# Minibinder design review: Tol-pal system-associated acyl-CoA thioesterase

Target, the bacterial Tol-pal system-associated acyl-CoA thioesterase: MHEISYRIYYEDTDSGGVVYHANYLKFAERARTDFLRSVGITQSTLAKEQGILFVVRYIEMDLLKGAKLDDMLNIKTNIDKMSGASMVMSQTISTRENLLCKITVKVACVNGDITPVRIPKEIKERFSVQG

Starting minibinder: SKNKYEEMYVEVEQDEDGHIKLRIRFPGLTDKQVIELIEYILADSDPGKAQERVEEFLKKYLKLQ

Co-folded model of the target and the binder:
């Protein structure tokens, strides 16, 4: 399980002071990026050195309650399942008081032609240490 | 028997309390492309128009007939 915090700024909100709905997926993507970094994986380096990247195959988002300006969000990321070429991650976005958003995402490991390739063993091993 | 368009779907729902449920399956989009799509379909925080915007995106981006 990996966690990050993010504070809501004016740029994140509409004129009514409520966070734009699509921004929750931006926060989730940042959290997945930081999760990879926390286990030593930089996506640009992975592409340059191994010619592979992760693409999204599936997203489910349940937006239950909106965030407001100045809210401090906690974004949690877990790997629910890992296969040879894909993984399923679950993410939550919450404040201290409320669960705001639940996200499930399936990503696939692909080459430059967007053809599925196996997740390298050394990458799989990095996630098993995260415990 | 399957083609790539049959494996893709988009579903957007909003309940009476304003909760939004979004479910999308892709042939394979980068996170940047996914965010662009979601911004397009959920523009102005008005999920009631999301279905129309999904259809516009599919016609334009994926060239479906």
């Amino acid at each position: 399980m990996h966690e990050i915090s993010y504070r809501i700024y004016y740029e994140d909100t509409d004129s009514g002071g409520v966070v734009y709905h699509a921004n929750y997926l931006k926060f989730a993507e940042r959290a997945r990026t930081d999760f990879l970094r926390s286990v030593g994986i930089t996506q640009s380096t992975l592409a340059k050195e191994q010619g592979i990247l992760f693409v999204v195959r599936y997203i489910e988002m349940d937006l239950l309650k909106g965030a407001k300006l100045d809210d401090m969000l906690n974004i949690k990321t877990n790997i629910d399942k890992m296969s040879g070429a894909s993984m399923v991650m679950s993410q939550t976005i919450s404040t201290r008081e409320n669960l705001l958003c639940k996200i499930t995402v399936k990503v696939a490991c692909v080459n430059g032609d967007i053809t599925p390739v196996r997740i390298p063993k050394e990458i799989k091993e990095r996630f098993s240490v995260q415990g | 028997s399957k083609n790539k368009y049959e494996e893709m779907y988009v579903e957007v729902e909003q309940d009476e309390d304003g909760h939004i449920k979004l479910r999308i399956r892709f042939p394979g989009l980068t996170d940047k492309q996914v965010i662009e799509l979601i911004e397009y379909i959920l523009a102005d925080s008005d999920p009631g128009k999301a279905q129309e915007r999904v259809e516009e995106f599919l016609k334009k981006y994926l060239k479906l007939q």

All structures and binding outcomes described here were computed, and none was measured.

## Trial 1: binder position 25

The prediction flagged p.Arg25Ala as probably indistinguishable in binding from the parent, meaning the best design so far, here the starting sequence. Binder Arg25, in strand 2, had only grazed target Arg57 and Tyr58, so there may have been little to lose. The variant could not be placed reliably on the target, which left that reading uncertain. The parent was kept.

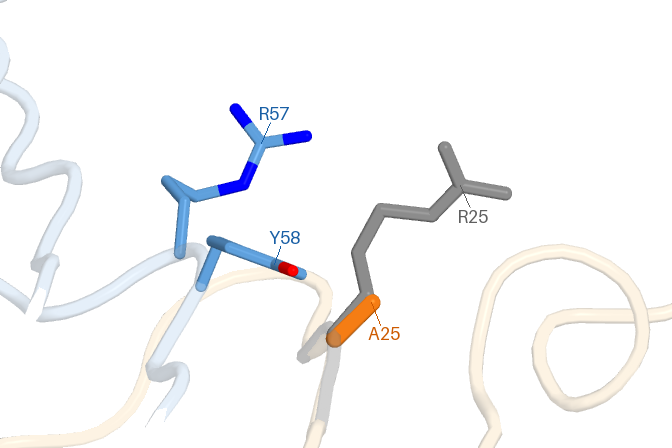
Binder p.Arg25Ala beside target Arg57 and Tyr58, with the old side chain in gray, the new one in orange and target residues in blue. Only one of the repeated predictions is pictured each time, with dashes for its possible hydrogen bonds; the text counts only contacts that most of the models share.

## Trial 2: binder positions 22, 25 and 26

Together, p.Leu22Ile, p.Arg25Asn and p.Phe26Leu appeared beneficial to predicted binding, and the variant became the parent. All three lay in strand 2, which paired with a target strand. Ile22 preserved the backbone hydrogen bonding and packing with target Met61. Asn25 settled against target Tyr58, which arginine had only brushed. Leu26 retained backbone pairing with target Arg57 but gave up phenylalanine's packing against Val56 and Arg57. Smaller side chains may have let the strands sit together more comfortably, although no substitution could be credited individually.

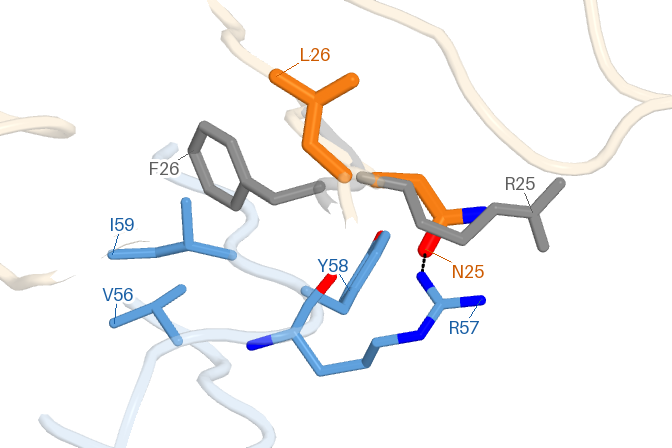
Binder p.Phe26Leu and p.Arg25Asn with target Val56, Arg57, Tyr58 and Ile59.

## Trial 3: binder positions 9 and 31

Per the model, binding after p.Tyr9Met and p.Asp31Leu moved neither up nor down, and the parent stayed. Met9, in strand 1, lost tyrosine's marginal contact with target Tyr58. In helix 1, Asp31 had formed a salt bridge with target Arg32 while lying close to the like-charged Glu29. Leucine still touched Glu29 but removed both attraction and repulsion, which may have cancelled out. Binder Ile20 also lost contact with target His21, and binder Leu26 its backbone pairing with Arg57.

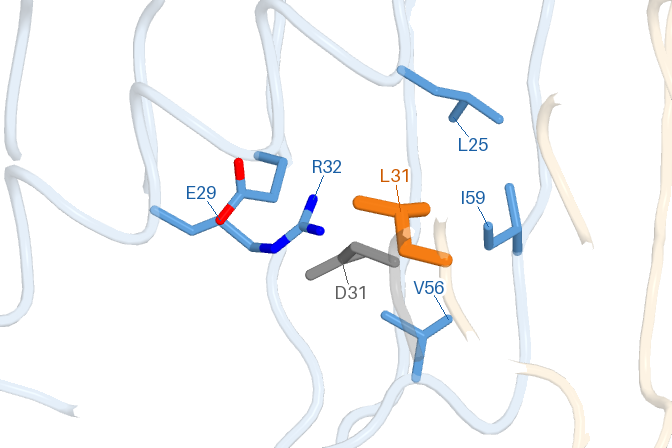
Binder p.Asp31Leu with target Glu29, Arg32 and neighboring residues.

## Trial 4: binder positions 31, 35 and 39

The combination of p.Asp31Arg, p.Ile35Val and p.Glu39Ala was flagged as probably binding more loosely than the parent and was dropped. No dependable pose emerged, so only the parent's helix 1 contacts offered clues. Arg31 would bring a positive charge near target Arg32, Val35 would offer less surface to target Leu25 and Lys26, and Ala39 could not keep the salt bridge with Lys26. Any of these could have contributed.

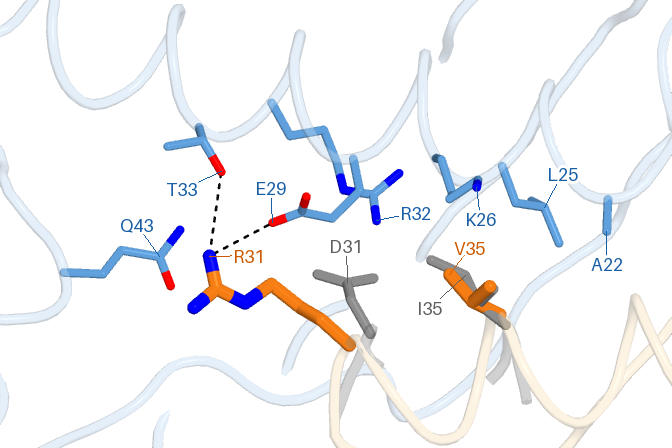
Binder p.Asp31Arg and p.Ile35Val with target residues including Leu25, Lys26, Glu29 and Arg32.

## Trial 5: binder positions 34 and 38

The pair p.Val34Ala and p.Ile38His appeared severely detrimental to predicted binding and was discarded. In the parent's helix 1, Val34 had rested against target Val56, and Ile38 against target Ala22 and Leu25. The variant's placement was unreliable, but shrinking one nonpolar side chain and swapping the other for a polar ring plausibly spoiled this hydrophobic patch.

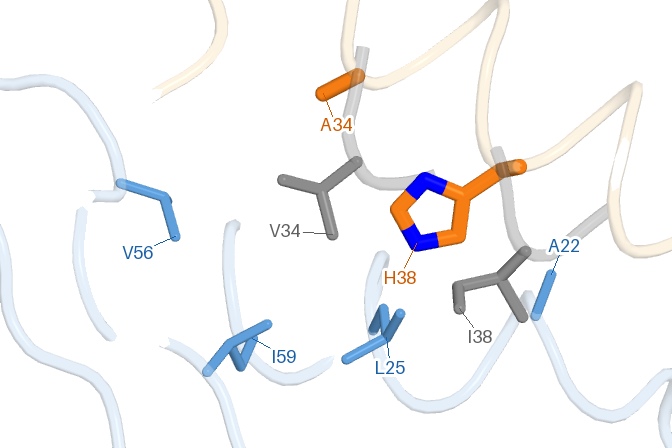
Binder p.Ile38His and p.Val34Ala, laid onto the parent's pose, with target Ala22, Leu25, Val56 and Ile59.

## Trial 6: binder positions 26 and 42

Modelled binding moved downward after p.Leu26Lys and p.Leu42Gln, so the parent was retained. Lys26 in the binder kept the backbone pairing with target Arg57. Gln42, in helix 1, stayed against target His21 and added a hydrogen bond to it, while binder Gly28 gained backbone bonding with target Val56. The contacts therefore did not explain the decline. One possibility was that both leucines had occupied sheltered sites where polar groups were costly to bury.

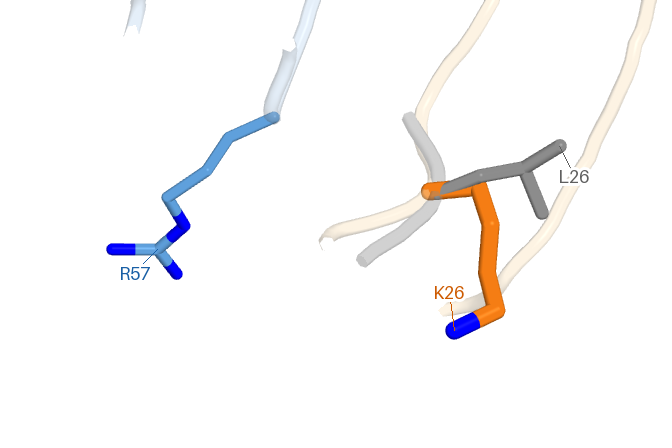
Binder p.Leu26Lys beside target Arg57.

## Trial 7: binder position 38

The model flagged p.Ile38Val as probably binding more tightly than the parent, and it was carried forward. Valine touched the same target residues as isoleucine, Ala22 and Leu25, so no new partner accounted for the gain. Since it remained nonpolar and branched while being a carbon smaller, it may simply have fitted better between the two helices. The decline with the larger, polar histidine in trial 5 was consistent with that.

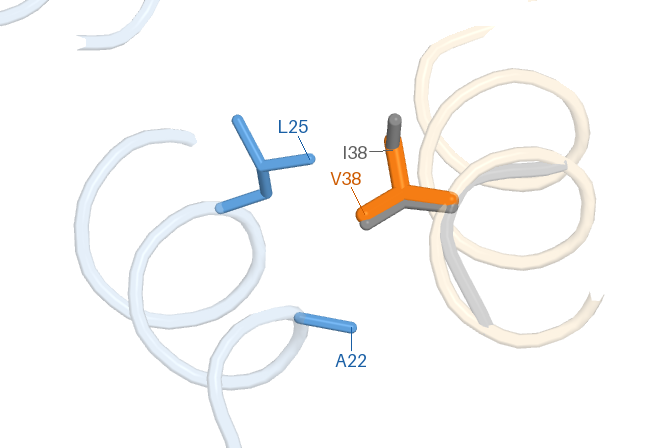
Binder p.Ile38Val with target Ala22 and Leu25.

## Trial 8: binder positions 28 and 57

In the prediction, p.Gly28Ala with p.Phe57Trp appeared beneficial to binding, and both entered the parent. Gly28, in the loop after strand 2, had only skimmed target Val55, Val56 and Ile114, whereas alanine's methyl group lay against Val55. Binder position 57, in helix 2, had no lasting target contact with either ring. Elsewhere, binder Leu26 gained a hydrogen bond from its backbone to target Arg57, Val34 reached target Leu25, and Val38 reached target Met61. Alanine offered the more direct explanation, but tryptophan could have helped through the binder's fold.

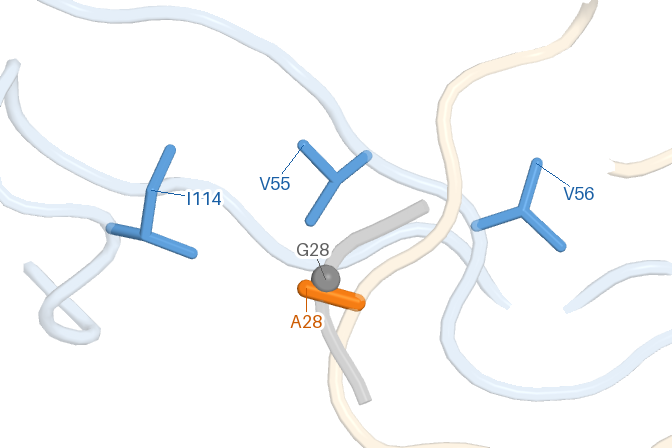
Binder p.Gly28Ala with target Val55, Val56 and Ile114.

## Trial 9: binder position 16

Computed binding moved neither up nor down after p.Glu16Lys, and it was not adopted. This loop position did not engage the target with either side chain, which probably explained why reversing its charge mattered so little.

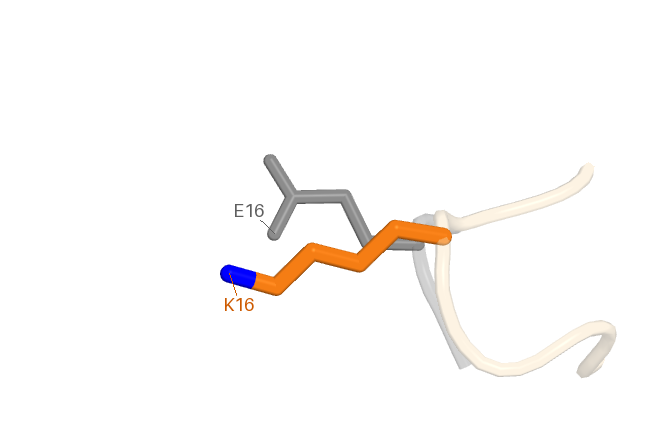
Binder p.Glu16Lys, with no target residue close enough to be drawn.

## Trial 10: binder position 21

The substitution p.Lys21Arg was flagged as probably indistinguishable from the parent in binding, and lysine stayed. Both side chains reached from strand 2 to form salt bridges with target Glu60 and Asp62, although the packing shifted from Asp62 to Glu60. This acidic pair seemed equally well served by either positive residue.

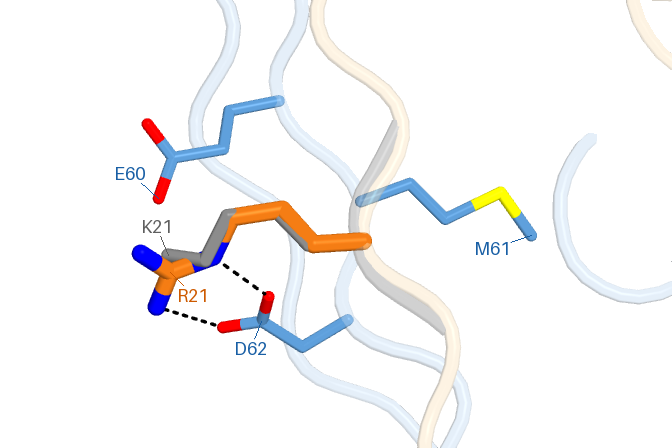
Binder p.Lys21Arg with target Glu60, Met61 and Asp62.

## Trial 11: binder positions 19, 25 and 28

Taken together, p.His19Phe, p.Asn25His and p.Ala28Phe appeared strongly detrimental to predicted binding and were set aside. Phe19 lay against target Leu64 as histidine had. His25 kept the hydrogen bond to target Arg57 and the Tyr58 contact that Asn25 made in the parent, and also pressed against Arg57. Phe28 reached beyond target Val55 to Arg57, Ala108, Ile114 and Pro116.

However, binder Leu26 lost its backbone pairing with Arg57, and binder Val34 and Val38 lost contact with target Leu25 and Met61, respectively. The added bulk may have levered the binder out of position despite the broader local contact.

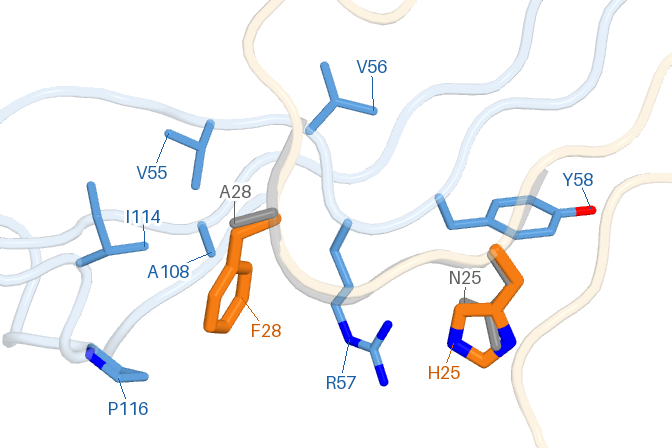
Binder p.Ala28Phe and p.Asn25His with target residues including Val55, Arg57, Tyr58, Ile114 and Pro116.

## Trial 12: binder positions 7 and 26

Per the model, binding fell sharply after p.Glu7Phe and p.Leu26Gly, and the parent stood. Loop position 7 stayed clear of the target, and Gly26 preserved the backbone hydrogen bonds to target Arg57. Binder Lys21 gained packing with target Glu60, but Asn25 lost its hydrogen bond to Arg57, and Val34 and Val38 separated from target Leu25 and Met61. Glycine, flexible and lacking a side chain, may have weakened the strand's support, although Phe7 could not be excluded as a cause.

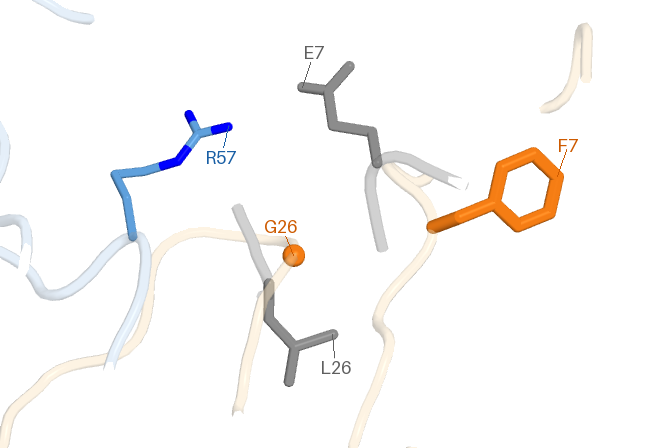
Binder p.Leu26Gly and p.Glu7Phe, with target Arg57.

## Trial 13: binder position 1

The prediction flagged p.Ser1His as probably binding no differently from the parent, so serine remained. Neither residue made persistent contact with the target from the binder's N terminus.

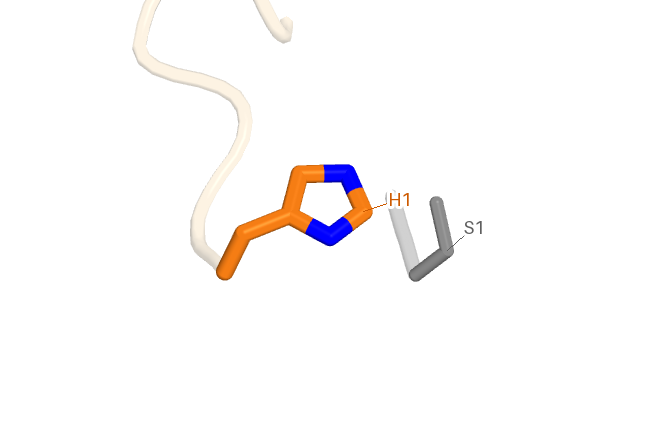
Binder p.Ser1His, with the old binder laid onto the new pose and no target residue near enough to draw.

## Trial 14: binder positions 24 and 25

The neighboring substitutions p.Ile24Val and p.Asn25Gln appeared detrimental to modelled binding and were not kept. Val24 maintained backbone pairing and packing with target Ile59. Gln25 still touched target Tyr58, but its longer side chain no longer hydrogen-bonded to Arg57. Binder Leu26 also lost a hydrogen bond to Arg57, and the Val34 and Val38 contacts with target Leu25 and Met61 lapsed.

New hydrogen bonds from binder His19 to the target Leu64 backbone and from the binder Pro27 backbone to Arg57 apparently did not compensate, nor did binder Leu29 leaning on target Val56. Either the misplaced amide or the reduced bulk at position 24 could have been responsible.

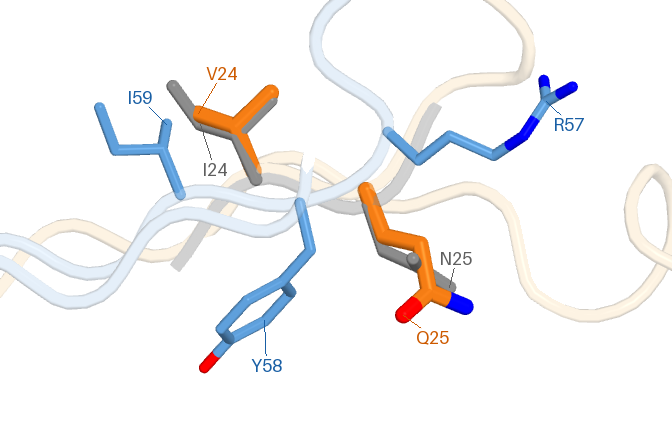
Binder p.Ile24Val and p.Asn25Gln with target Arg57, Tyr58 and Ile59.

## Trial 15: binder position 43

Predicted binding held level after p.Ala43Glu, and the parent was unchanged. This helix 1 position had no stable target partner before or after. Binder Ile22 and Val38 both lost their packing with target Met61, suggesting that those side-chain contacts were dispensable.

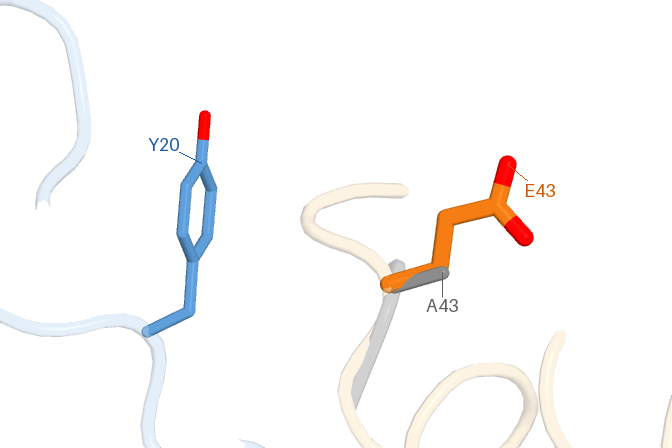
Binder p.Ala43Glu near target Tyr20.

## Trial 16: binder positions 7, 25 and 42

The set p.Glu7Leu, p.Asn25Tyr and p.Leu42Tyr was flagged as probably binding far more loosely than the parent and was rejected. The model found no trustworthy arrangement for the complex. In the parent, Glu7 had been away from the interface, Asn25 had engaged target Arg57 and Tyr58, and Leu42 had nestled against target His21 and Leu63. Tyrosine may have been too bulky at either interface site.

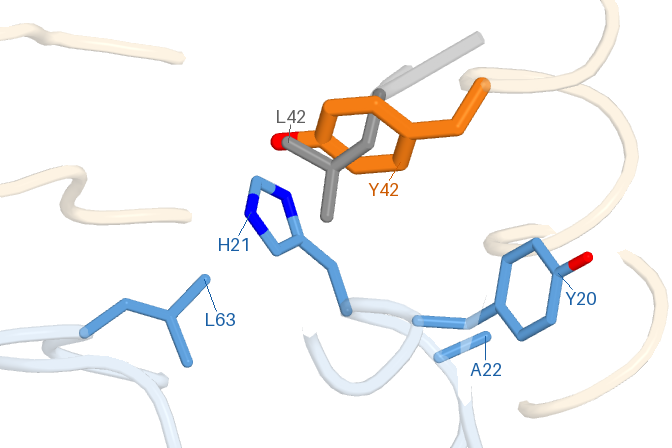
Binder p.Leu42Tyr with target Tyr20, His21, Ala22 and Leu63.

## Trial 17: binder positions 17, 21 and 60

Jointly, p.Asp17Lys, p.Lys21Arg and p.Lys60Arg appeared beneficial to predicted binding, and the variant became the parent. Arg21 kept the salt bridges with target Glu60 and Asp62, as in trial 10, where it had been neutral alone. That pointed to binder Lys17 in a loop, binder Arg60 in helix 2, or the combination, yet neither of those residues held a target contact. Binder Leu29 gained packing with target Val56, while Ile22 and Val38 lost theirs with target Met61. The contacts gave no clear explanation.

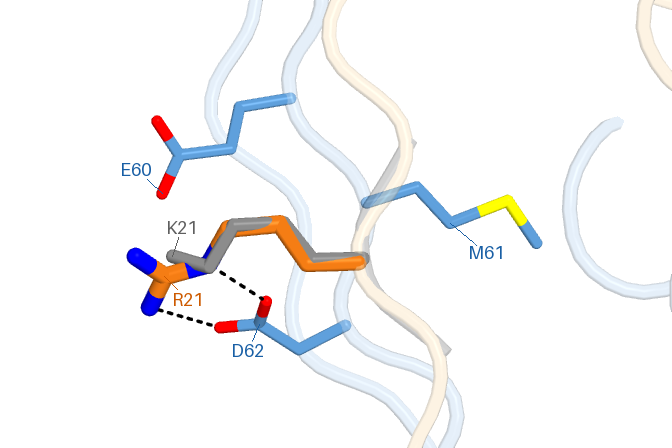
Binder p.Lys21Arg with target Glu60, Met61 and Asp62.

## Trial 18: binder position 50

Per the model, binding moved upward after p.Ala50Arg, and it was carried forward. Neither residue engaged the target from this helix 2 position. Some packing was even lost, between binder Arg21 and target Glu60, binder Leu29 and target Val56, and binder Leu42 and target Leu63. The contacts did not account for the gain, and an effect through the binder's fold or charge remained conjecture.

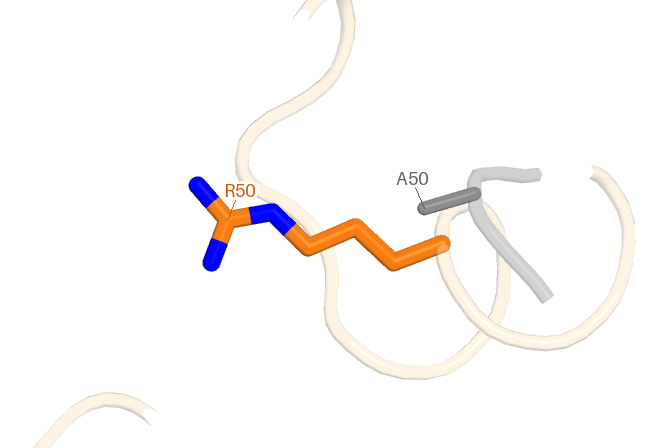
Binder p.Ala50Arg, with no target residue within drawing range.

## Trial 19: binder position 1

On the updated parent, p.Ser1His was flagged as probably making no difference to binding, and it was not adopted. As in trial 13, the N-terminal residue had no enduring contact with the target.

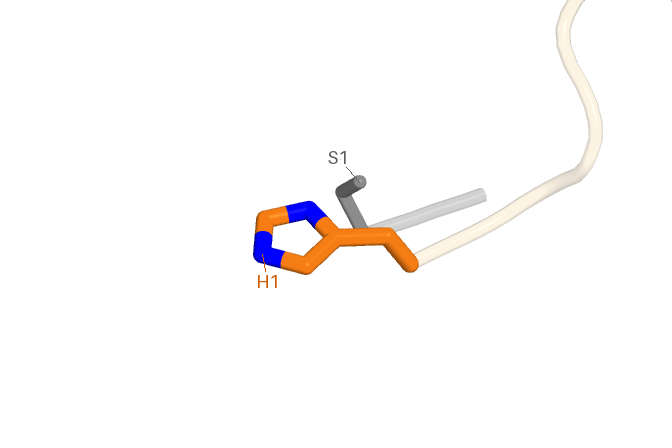
Binder p.Ser1His, with no target residue close enough to show.

## The best design and what the target favors

The best design was the variant from trial 18: SKNKYEEMYVEVEQDEKGHIRIRINLPALTDKQVIELVEYILADSDPGKRQERVEEWLKRYLKLQ

It carried p.Asp17Lys, p.Lys21Arg, p.Leu22Ile, p.Arg25Asn, p.Phe26Leu, p.Gly28Ala, p.Ile38Val, p.Ala50Arg, p.Phe57Trp and p.Lys60Arg. It was predicted to bind far better than the starting design, with a confidently modelled interface.

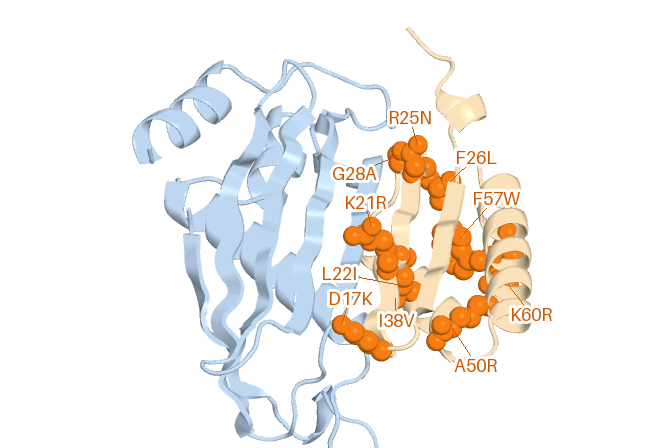
The final complex, with the target in pale blue, the binder in pale orange and side chains that differ from the start as orange spheres.

The predictions favored a binder that extended the target's sheet. Binder Ile20, Ile22, Ile24 and Leu26 paired through their backbones with target Leu63, Met61, Ile59 and Arg57, and binder Leu29 continued the pairing to Val56. These positions suited nonpolar side chains. Between them, the preferred choices were lysine or arginine at binder position 21, facing target Glu60 and Asp62, and a compact asparagine at 25, engaging target Arg57 and Tyr58. A small alanine at 28 suited target Val55.

Along helix 1, the predictions favored modest aliphatic residues: binder Val34 against target Leu25, Val56 and Ile59, Ile35 against Leu25 and Lys26, Val38 against Ala22 and Leu25, and Leu42 against His21. Valine at 38 was the only interface substitution predicted to help in isolation. Binder Glu39 complemented target Lys26, while position 31, between target Glu29 and Arg32, tolerated aspartate or leucine.

The predictions argued against large rings at binder positions 25, 28 and 42, glycine or lysine at 26, shortened side chains at 24, 34 and 35, glutamine at 25 or 42, histidine at 38, and arginine at 31 with loss of Glu39. Each warning came from combined substitutions, so individual blame remained uncertain. Overall, the model favored snug side chains that preserved the strand pairing over larger ones that merely touched more of the target.